# Redesigning a nanobody against a HalOD1 domain

The target is a HalOD1 output domain-containing protein from Saliphagus, and the sequence used may cover just one domain.

Target: MDTGEVVRRRIGGAETPTTAVVTAIADVRGVETADVTPLHDSVDPDALNGLFESTSRRSRAGTVTFDHDGHRIELSFDDRMTVEVAALE

Starting nanobody, numbered sequentially along the chain: QVQLQESGGGLVQAGGSLRLSCKASGIETIIYRMTWYRQAPGKERELVALILGKNVKLTVDSVKGRFTISRDNVQNTVYLEMNNLKPEDTAVYYCNAEERDEKTSYWGQGTQVTVSS

The two are predicted to dock like this:
């Protein structure tokens, strides 16, 4: 079973979830962030960022998942915020 | 006027599965956010899962790996697949639909889920 490449990283305090996702995809693909397919094809970036701000302020633990440009995106938030990106191939 | 109708609740033994449906009618536009909440007796209503836009899904840790939210845009229906149900999942489950402006929302009437040991 081919699991493909996976990138996991912590989301920094000044970093938005959308920026973290784009950076992680660029890392998995080995390209510059400017070459990553725009997230708005899959999700409204402002809405995604807003979900994390509201959830973080409420200290609620949870996981956001979606697919973008052939990659599975998982954003986790409990006492840390992390992003995991894996190729779906 | 948008109306939401939940279905699929019922009585199930622990470890069992249920699939809740929330069908939206009277829609002129695509509903932006669909959220499942639940409320057990004597407790505050709590968010369980949501789906935003096409396929962005949020699931709270207490149901992660057991509950899955999905959406059928052709039928304007959102589902909550509940597996490995536990007695603490017993609650009235409500669906909520929000338009993109995040100020206009609609609530269903709720569907009872009862998990017995």

All structures here are computed, and every verdict on binding is a prediction from a modeled interface, not a measurement.

## 1. Candidate with N55H and V56S

Both mutations lie in the nanobody's CDR2. Asn55 only grazes target Ser42, Thr65, Phe66 and Asp67, while Val56 rests against target Val43 and Phe66.

The pair brings a large predicted loss relative to the starting design, our initial baseline. The candidate cannot be placed reliably on the target. A small, polar serine probably suits that hydrophobic patch poorly, though the histidine may share the blame.

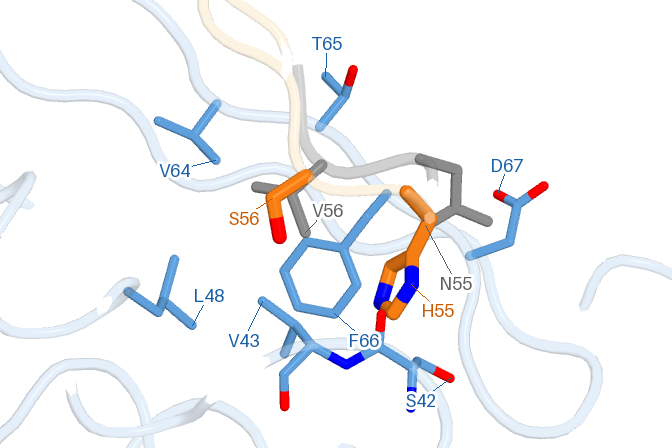
V56S and N55H, laid onto the baseline's pose near target Val43, Phe66 and Asp67, with old side chains gray, new ones orange and target residues blue. These views use one predicted model apiece and draw its polar contacts as dashes; some don't hold up in repeat predictions, and the text doesn't count them.

## 2. Candidate with K57H and R100S

The nanobody's Lys57, in CDR2, makes a backbone-to-backbone hydrogen bond with target Thr65. Its Arg100, in CDR3, forms a salt bridge with target Asp44.

This candidate is expected to be a weaker binder, and its position on the target is uncertain. The mutations remove positive charge facing an acidic protein, which may be the cost, but their effects cannot be separated.

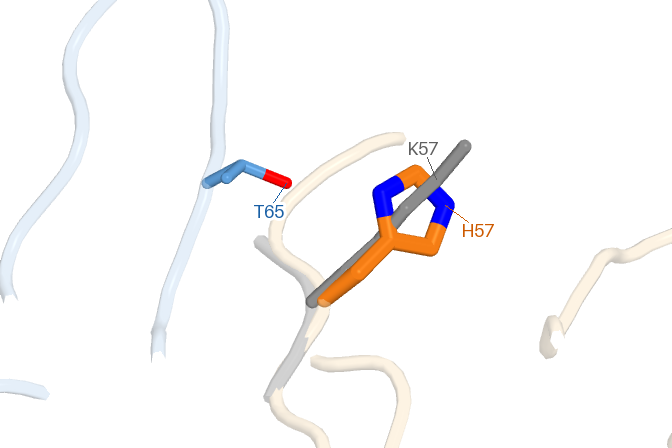
K57H shown with target Thr65.

## 3. Candidate with L52N

Leu52, in CDR2, lies against Ala47 and Leu51 on a target helix.

Asparagine here is predicted to destabilize the complex severely, and no dependable binding arrangement emerges. It is close to leucine in size, so polarity is the likely problem: its amide would give up water for nonpolar side chains that offer no hydrogen bonds.

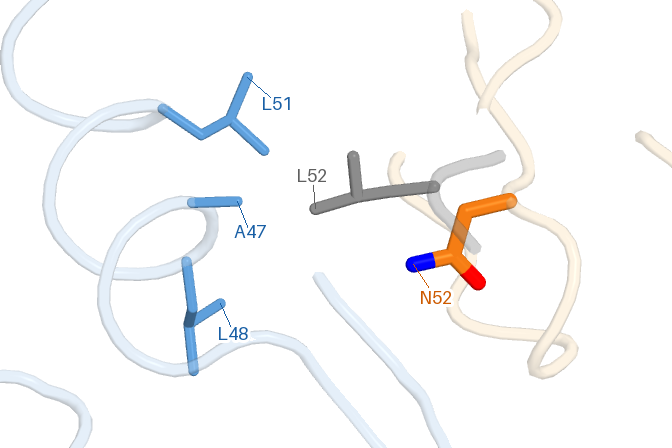
L52N beside target Ala47, Leu48 and Leu51.

## 4. Candidate with L52I

The same leucine, touching target Ala47 and Leu51, now becomes its isomer.

The candidate scores below the baseline, though less drastically than the asparagine version, and again has no trustworthy placement. Isoleucine stays hydrophobic but branches closer to the backbone, a shape that may fit less well among this design's particular neighbors.

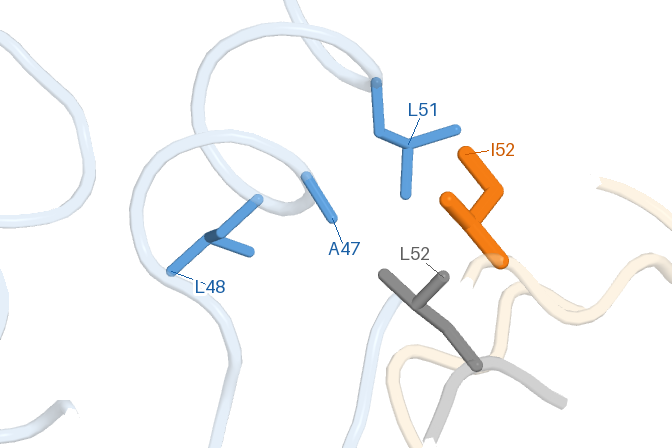
L52I beside target Ala47, Leu48 and Leu51.

## 5. Candidate with L52M and N55Q

Here the nanobody trades Leu52, which meets target Ala47 and Leu51, for flexible methionine. It also lengthens Asn55, which only skims the target around Ser42 and Phe66.

Together the mutations are expected to help, and both enter the baseline. Met52 holds on to target Ala47, while Gln55 leans on target Phe66 and hydrogen-bonds to the backbone of target Asp67. Glutamine's extra methylene plausibly brings its amide within reach, although neither mutation is tested alone.

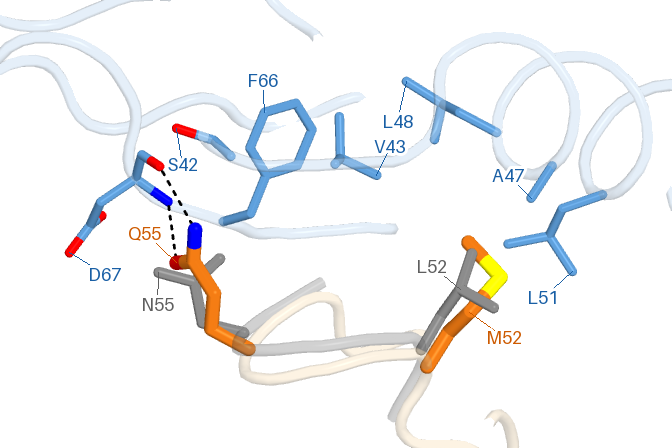
N55Q and L52M among target Ala47, Leu51, Phe66 and Asp67.

## 6. Candidate with V56L

The nanobody's Val56 touches target Val43 and Phe66, and leucine makes it one carbon larger.

The result is a predicted gain, and Leu56 is carried forward. It reaches Ala47, Leu48 and Leu51 on the target helix while still touching Phe66 on the strand. The longer side chain probably fills the hydrophobic space between them more completely. Nearby, the nanobody's Gln55 picks up target Val43 and its Leu58 picks up target Gly62.

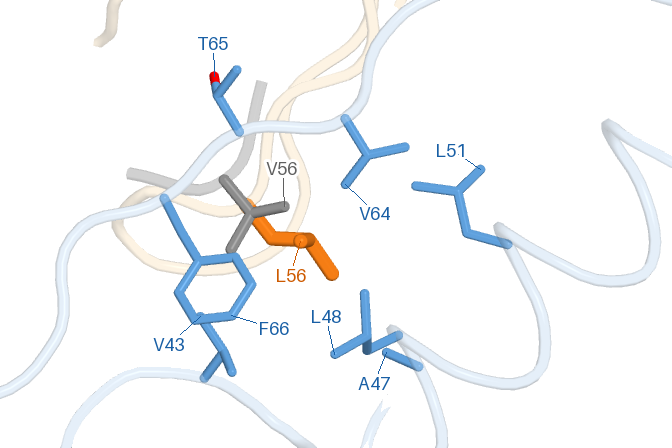
V56L surrounded by target Val43, Ala47, Leu48, Leu51 and Phe66.

## 7. Candidate with L58Y and R100K

Leu58, in CDR2, covers target Leu51, Gly62 and Val64. Arg100 supplies the nanobody's salt bridge to target Asp44.

The candidate scores about level with the baseline, which stays in place. Tyr58 extends the contact to target Thr55, Thr63 and Phe77, but Lys100 finds no lasting partner. The nanobody's Met52 and Leu56 also lose target Leu51, so the ring's wider coverage may be offset elsewhere.

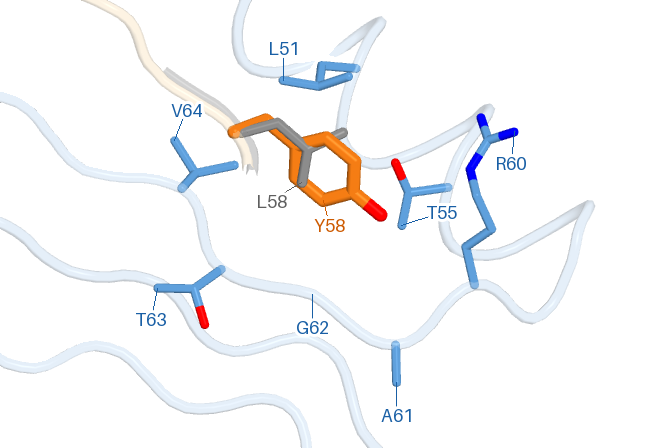
L58Y with target Leu51, Thr55, Gly62, Thr63 and Val64.

## 8. Candidate with Y32L and T59N

Tyr32, in CDR1, brushes target Asp44 and Ala47. Thr59, in CDR2, pairs its backbone with that of target Thr63.

These mutations are expected to hurt and are dropped. Leu32 has no persistent contact, while Asn59 keeps the backbone hydrogen bond. The tyrosine may matter more than its light touch suggests, or asparagine may support strand geometry less well than threonine.

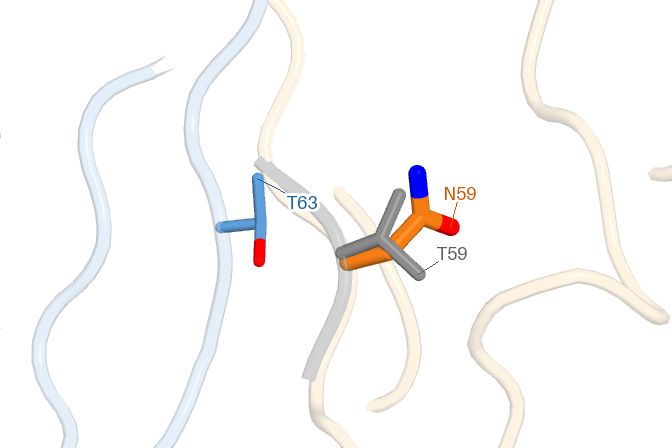
T59N next to target Thr63.

## 9. Candidate with L50Y and L58F

Two CDR2 leucines become aromatic. Leu50 touches target Leu51, and Leu58 touches target Leu51, Gly62 and Val64.

This combination scores below the baseline. Tyr50 still meets target Leu51, but Phe58 loses it, lying over target Gly62, Thr63 and Val64. The nanobody's Leu56 shifts from target Ala47 and Leu51 toward Val64, and its Gln55 leaves target Val43. Two rings together may crowd the loop away from the helix.

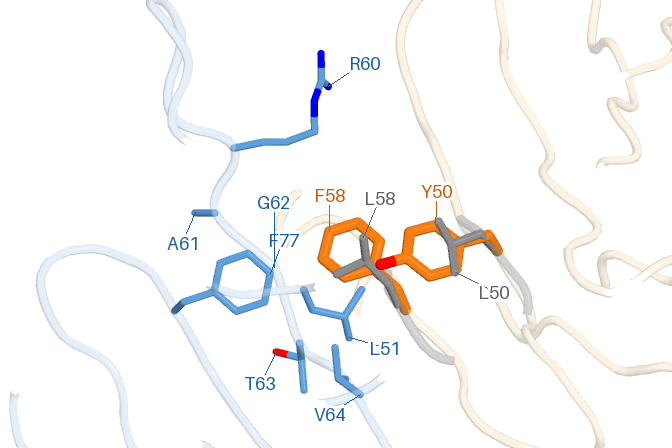
L58F and L50Y with target Leu51, Gly62, Thr63 and Val64.

## 10. Candidate with R33Y and M52L

Arg33, in CDR1, has no consistent contact with the target. Met52, which touches target Ala47 and Leu51 in the current baseline, returns to leucine.

The pair is predicted to destabilize the complex. Leu52 keeps both contacts, and target Arg57 now meets the nanobody's Tyr33 and forms a salt bridge with its Glu98. However, the nanobody's Leu56 loses target Ala47 and its Leu58 loses target Gly62. New contacts at the edge may not compensate for disturbing the center.

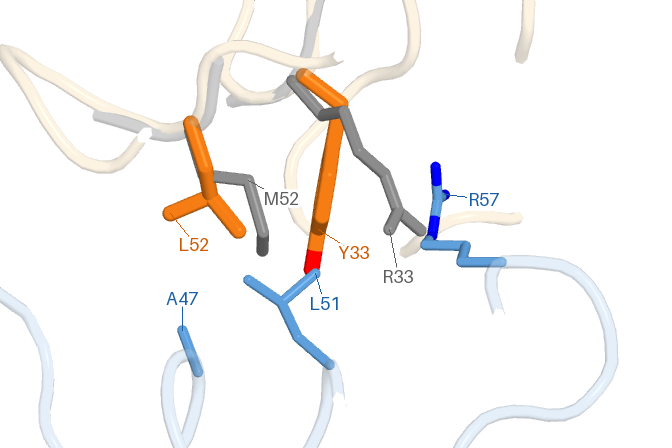
M52L and R33Y with target Ala47, Leu51 and Arg57.

## 11. Candidate with L56V and L58F

The nanobody's Leu56, nestled among target Ala47, Leu48, Leu51 and Phe66, reverts to valine. Its Leu58, over target Leu51, Gly62 and Val64, becomes phenylalanine.

Predicted binding is essentially unchanged, so the baseline stands. Val56 retreats to target Val43 and Phe66, while Phe58 keeps the leucine's partners and adds target Thr63. The nanobody's Leu50 and Met52 lose target Leu51. Since leucine at 56 scores above valine in candidate 6, the ring may be making up for the smaller side chain.

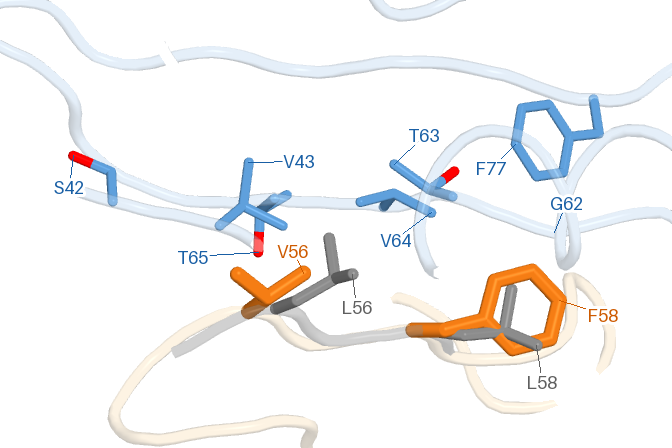
L58F and L56V with target Val43, Gly62, Thr63 and Val64.

## 12. Candidate with K57Q

The nanobody's Lys57 bonds to target Thr65 through its backbone. Glutamine keeps a long, polar side chain but removes the charge.

This candidate is expected to be a much weaker binder. The backbone bond survives, and the nanobody's Lys54 even gains one to the backbone of target Asp41. Its Leu58 and Asp61 lose target Gly62, but these shifts hardly explain so large a drop. Longer-range attraction between lysine and the acidic target may matter, which would also fit candidate 2.

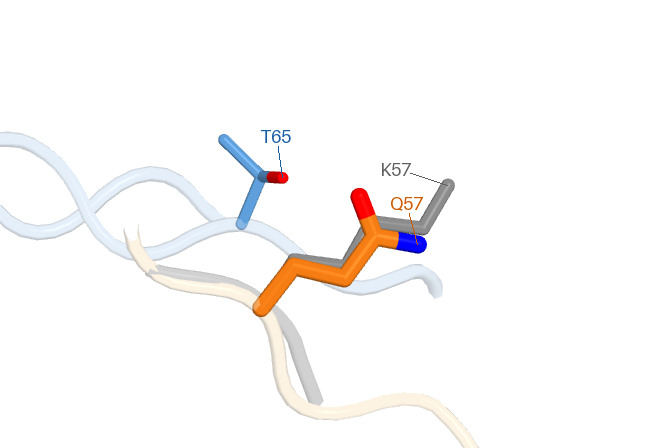
K57Q shown with target Thr65.

## 13. Candidate with R33F and T59P

The nanobody's Arg33 has no regular partner on the target, whereas its Thr59 shares a backbone hydrogen bond with target Thr63.

The predicted loss is large, and the model finds no convincing way to seat the nanobody. Proline lacks a backbone NH and restricts the chain's angles, so it could well disrupt pairing with the target strand. Phe33 may also contribute, since both candidates that replace Arg33 fall below the baseline.

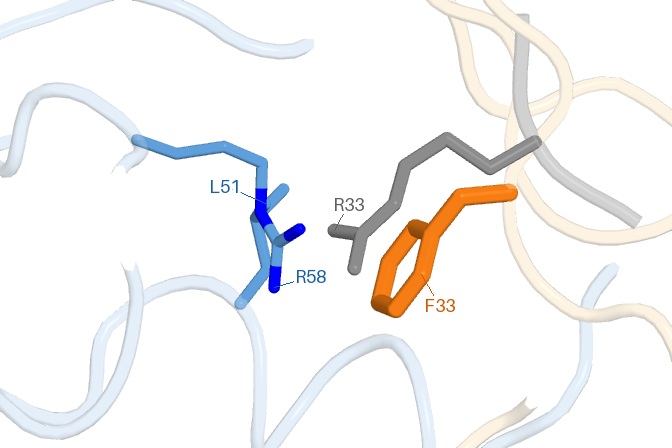
R33F near target Leu51 and Arg58.

## 14. Candidate with M52T and L58F

The nanobody's Met52 meets target Ala47 and Leu51, and its Leu58 meets target Leu51, Gly62 and Val64. One side chain shrinks as the other grows.

No clear gain or loss is predicted, and neither mutation is kept. Thr52 only just reaches target Ala47, while Phe58 spreads onto target Thr55, Arg60, Thr63 and Phe77. The nanobody's Leu56 loses target Leu51. Broad coverage by the ring may make a small residue at 52 tolerable.

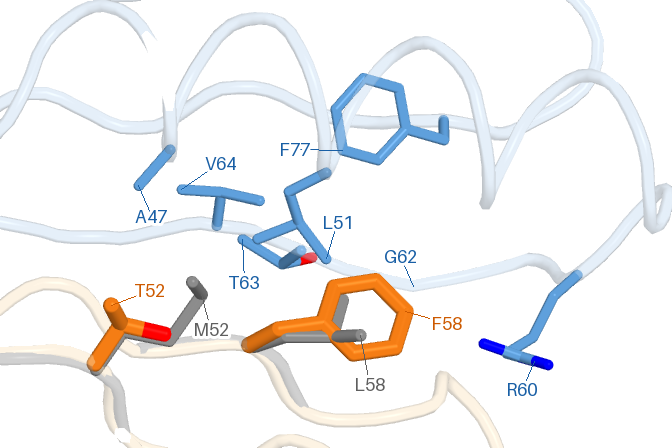
L58F and M52T with target Ala47, Leu51, Arg60, Val64 and Phe77.

## 15. Candidate with R100K

This mutation changes only the nanobody's Arg100, the salt-bridge partner of target Asp44.

The candidate scores about the same as the baseline, and arginine stays. Lys100 keeps the positive charge but only faintly contacts target Asp44, suggesting that a fixed salt bridge is dispensable here. By extension, L58Y is probably close to neutral in candidate 7.

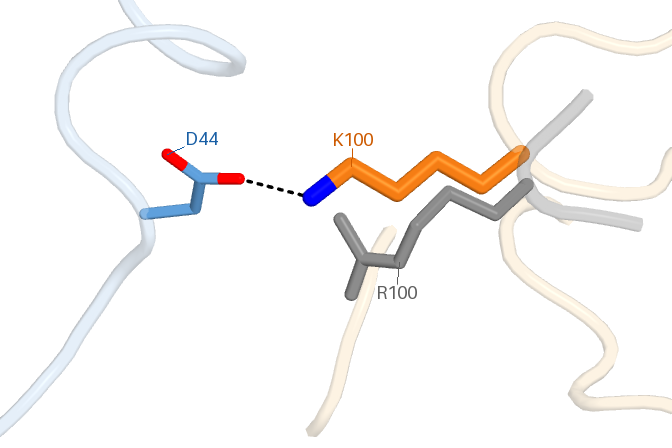
R100K beside target Asp44.

## 16. Candidate with M52I and L58Y

The nanobody's Met52, against target Ala47 and Leu51, becomes isoleucine. Its Leu58, against target Leu51, Gly62 and Val64, becomes tyrosine.

This pair is predicted to stabilize the complex and becomes the baseline. Ile52 touches target Ala47, while Tyr58 spans target Leu51, Thr55, Arg60, Gly62, Thr63, Val64 and Phe77. The gain comes even though the nanobody's Leu56 loses target Leu51 and its Asp61 sits near the like-charged target Asp78.

Neither substitution brings a predicted gain in its earlier setting. They may be complementary, with tyrosine covering target Leu51 while compact isoleucine attends to Ala47, though the intervening mutations at 55 and 56 could also matter.

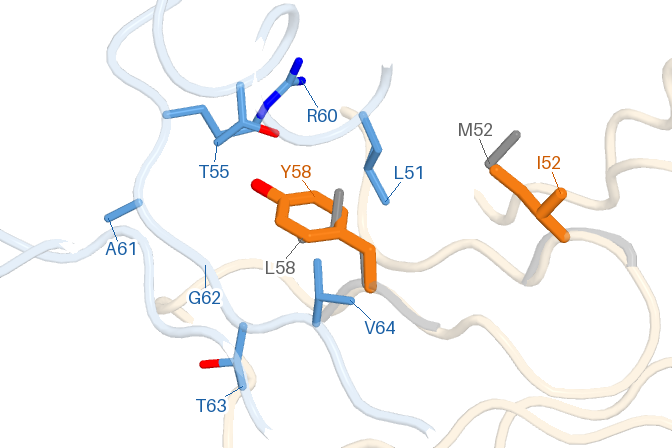
L58Y and M52I with target Leu51, Thr55, Arg60, Gly62 and Val64.

## The best design and what the target favors

Candidate 16 is the best overall. It carries L52I, N55Q, V56L and L58Y, has a confidently modeled interface, and is expected to be a far stronger binder than the starting nanobody.

Final sequence: QVQLQESGGGLVQAGGSLRLSCKASGIETIIYRMTWYRQAPGKERELVALIIGKQLKYTVDSVKGRFTISRDNVQNTVYLEMNNLKPEDTAVYYCNAEERDEKTSYWGQGTQVTVSS

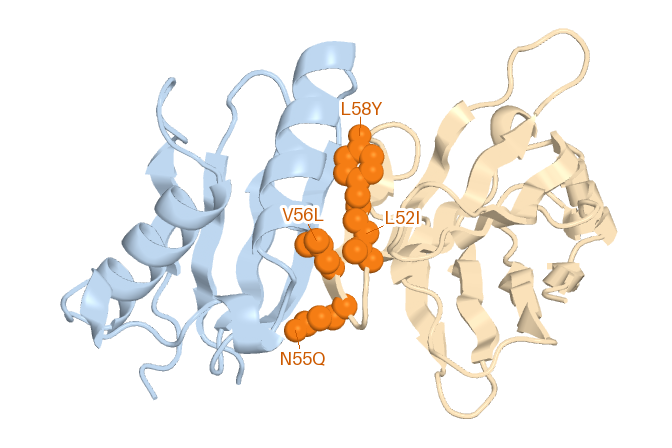
The whole final complex, with the target pale blue, the nanobody pale orange and side chains that differ from the start as orange spheres.

The predictions favor a CDR2 that pairs with the target's strand while filling the hydrophobic surface between strand and helix. Nanobody residues 57, 59 and 61 form backbone bonds with target Thr65, Thr63 and Ala61. Around them, the nanobody's Lys64 pairs with target Glu74, and its Tyr32 and Arg100 engage target Asp44, although lysine serves about as well at 100.

Among the nanobody's side chains, the preferred set is leucine at 50, a nonpolar residue at 52 against target Ala47, and glutamine at 55 reaching the target backbone at Ser42 and Asp67. Leucine at 56 fills the space by target Leu48 and Phe66. Tyrosine at 58 covers the surface from target Leu51 to Phe77, with a predicted gain only alongside Ile52.

The predictions argue most directly against asparagine at 52 and against replacing Lys57 with glutamine. Evidence from paired mutations also discourages serine at 56, proline at 59, and aromatic rings at 33 or 50. Above all, they favor choosing residues 52, 56 and 58 together, because these share one target surface and the value of each appears to depend on its neighbors.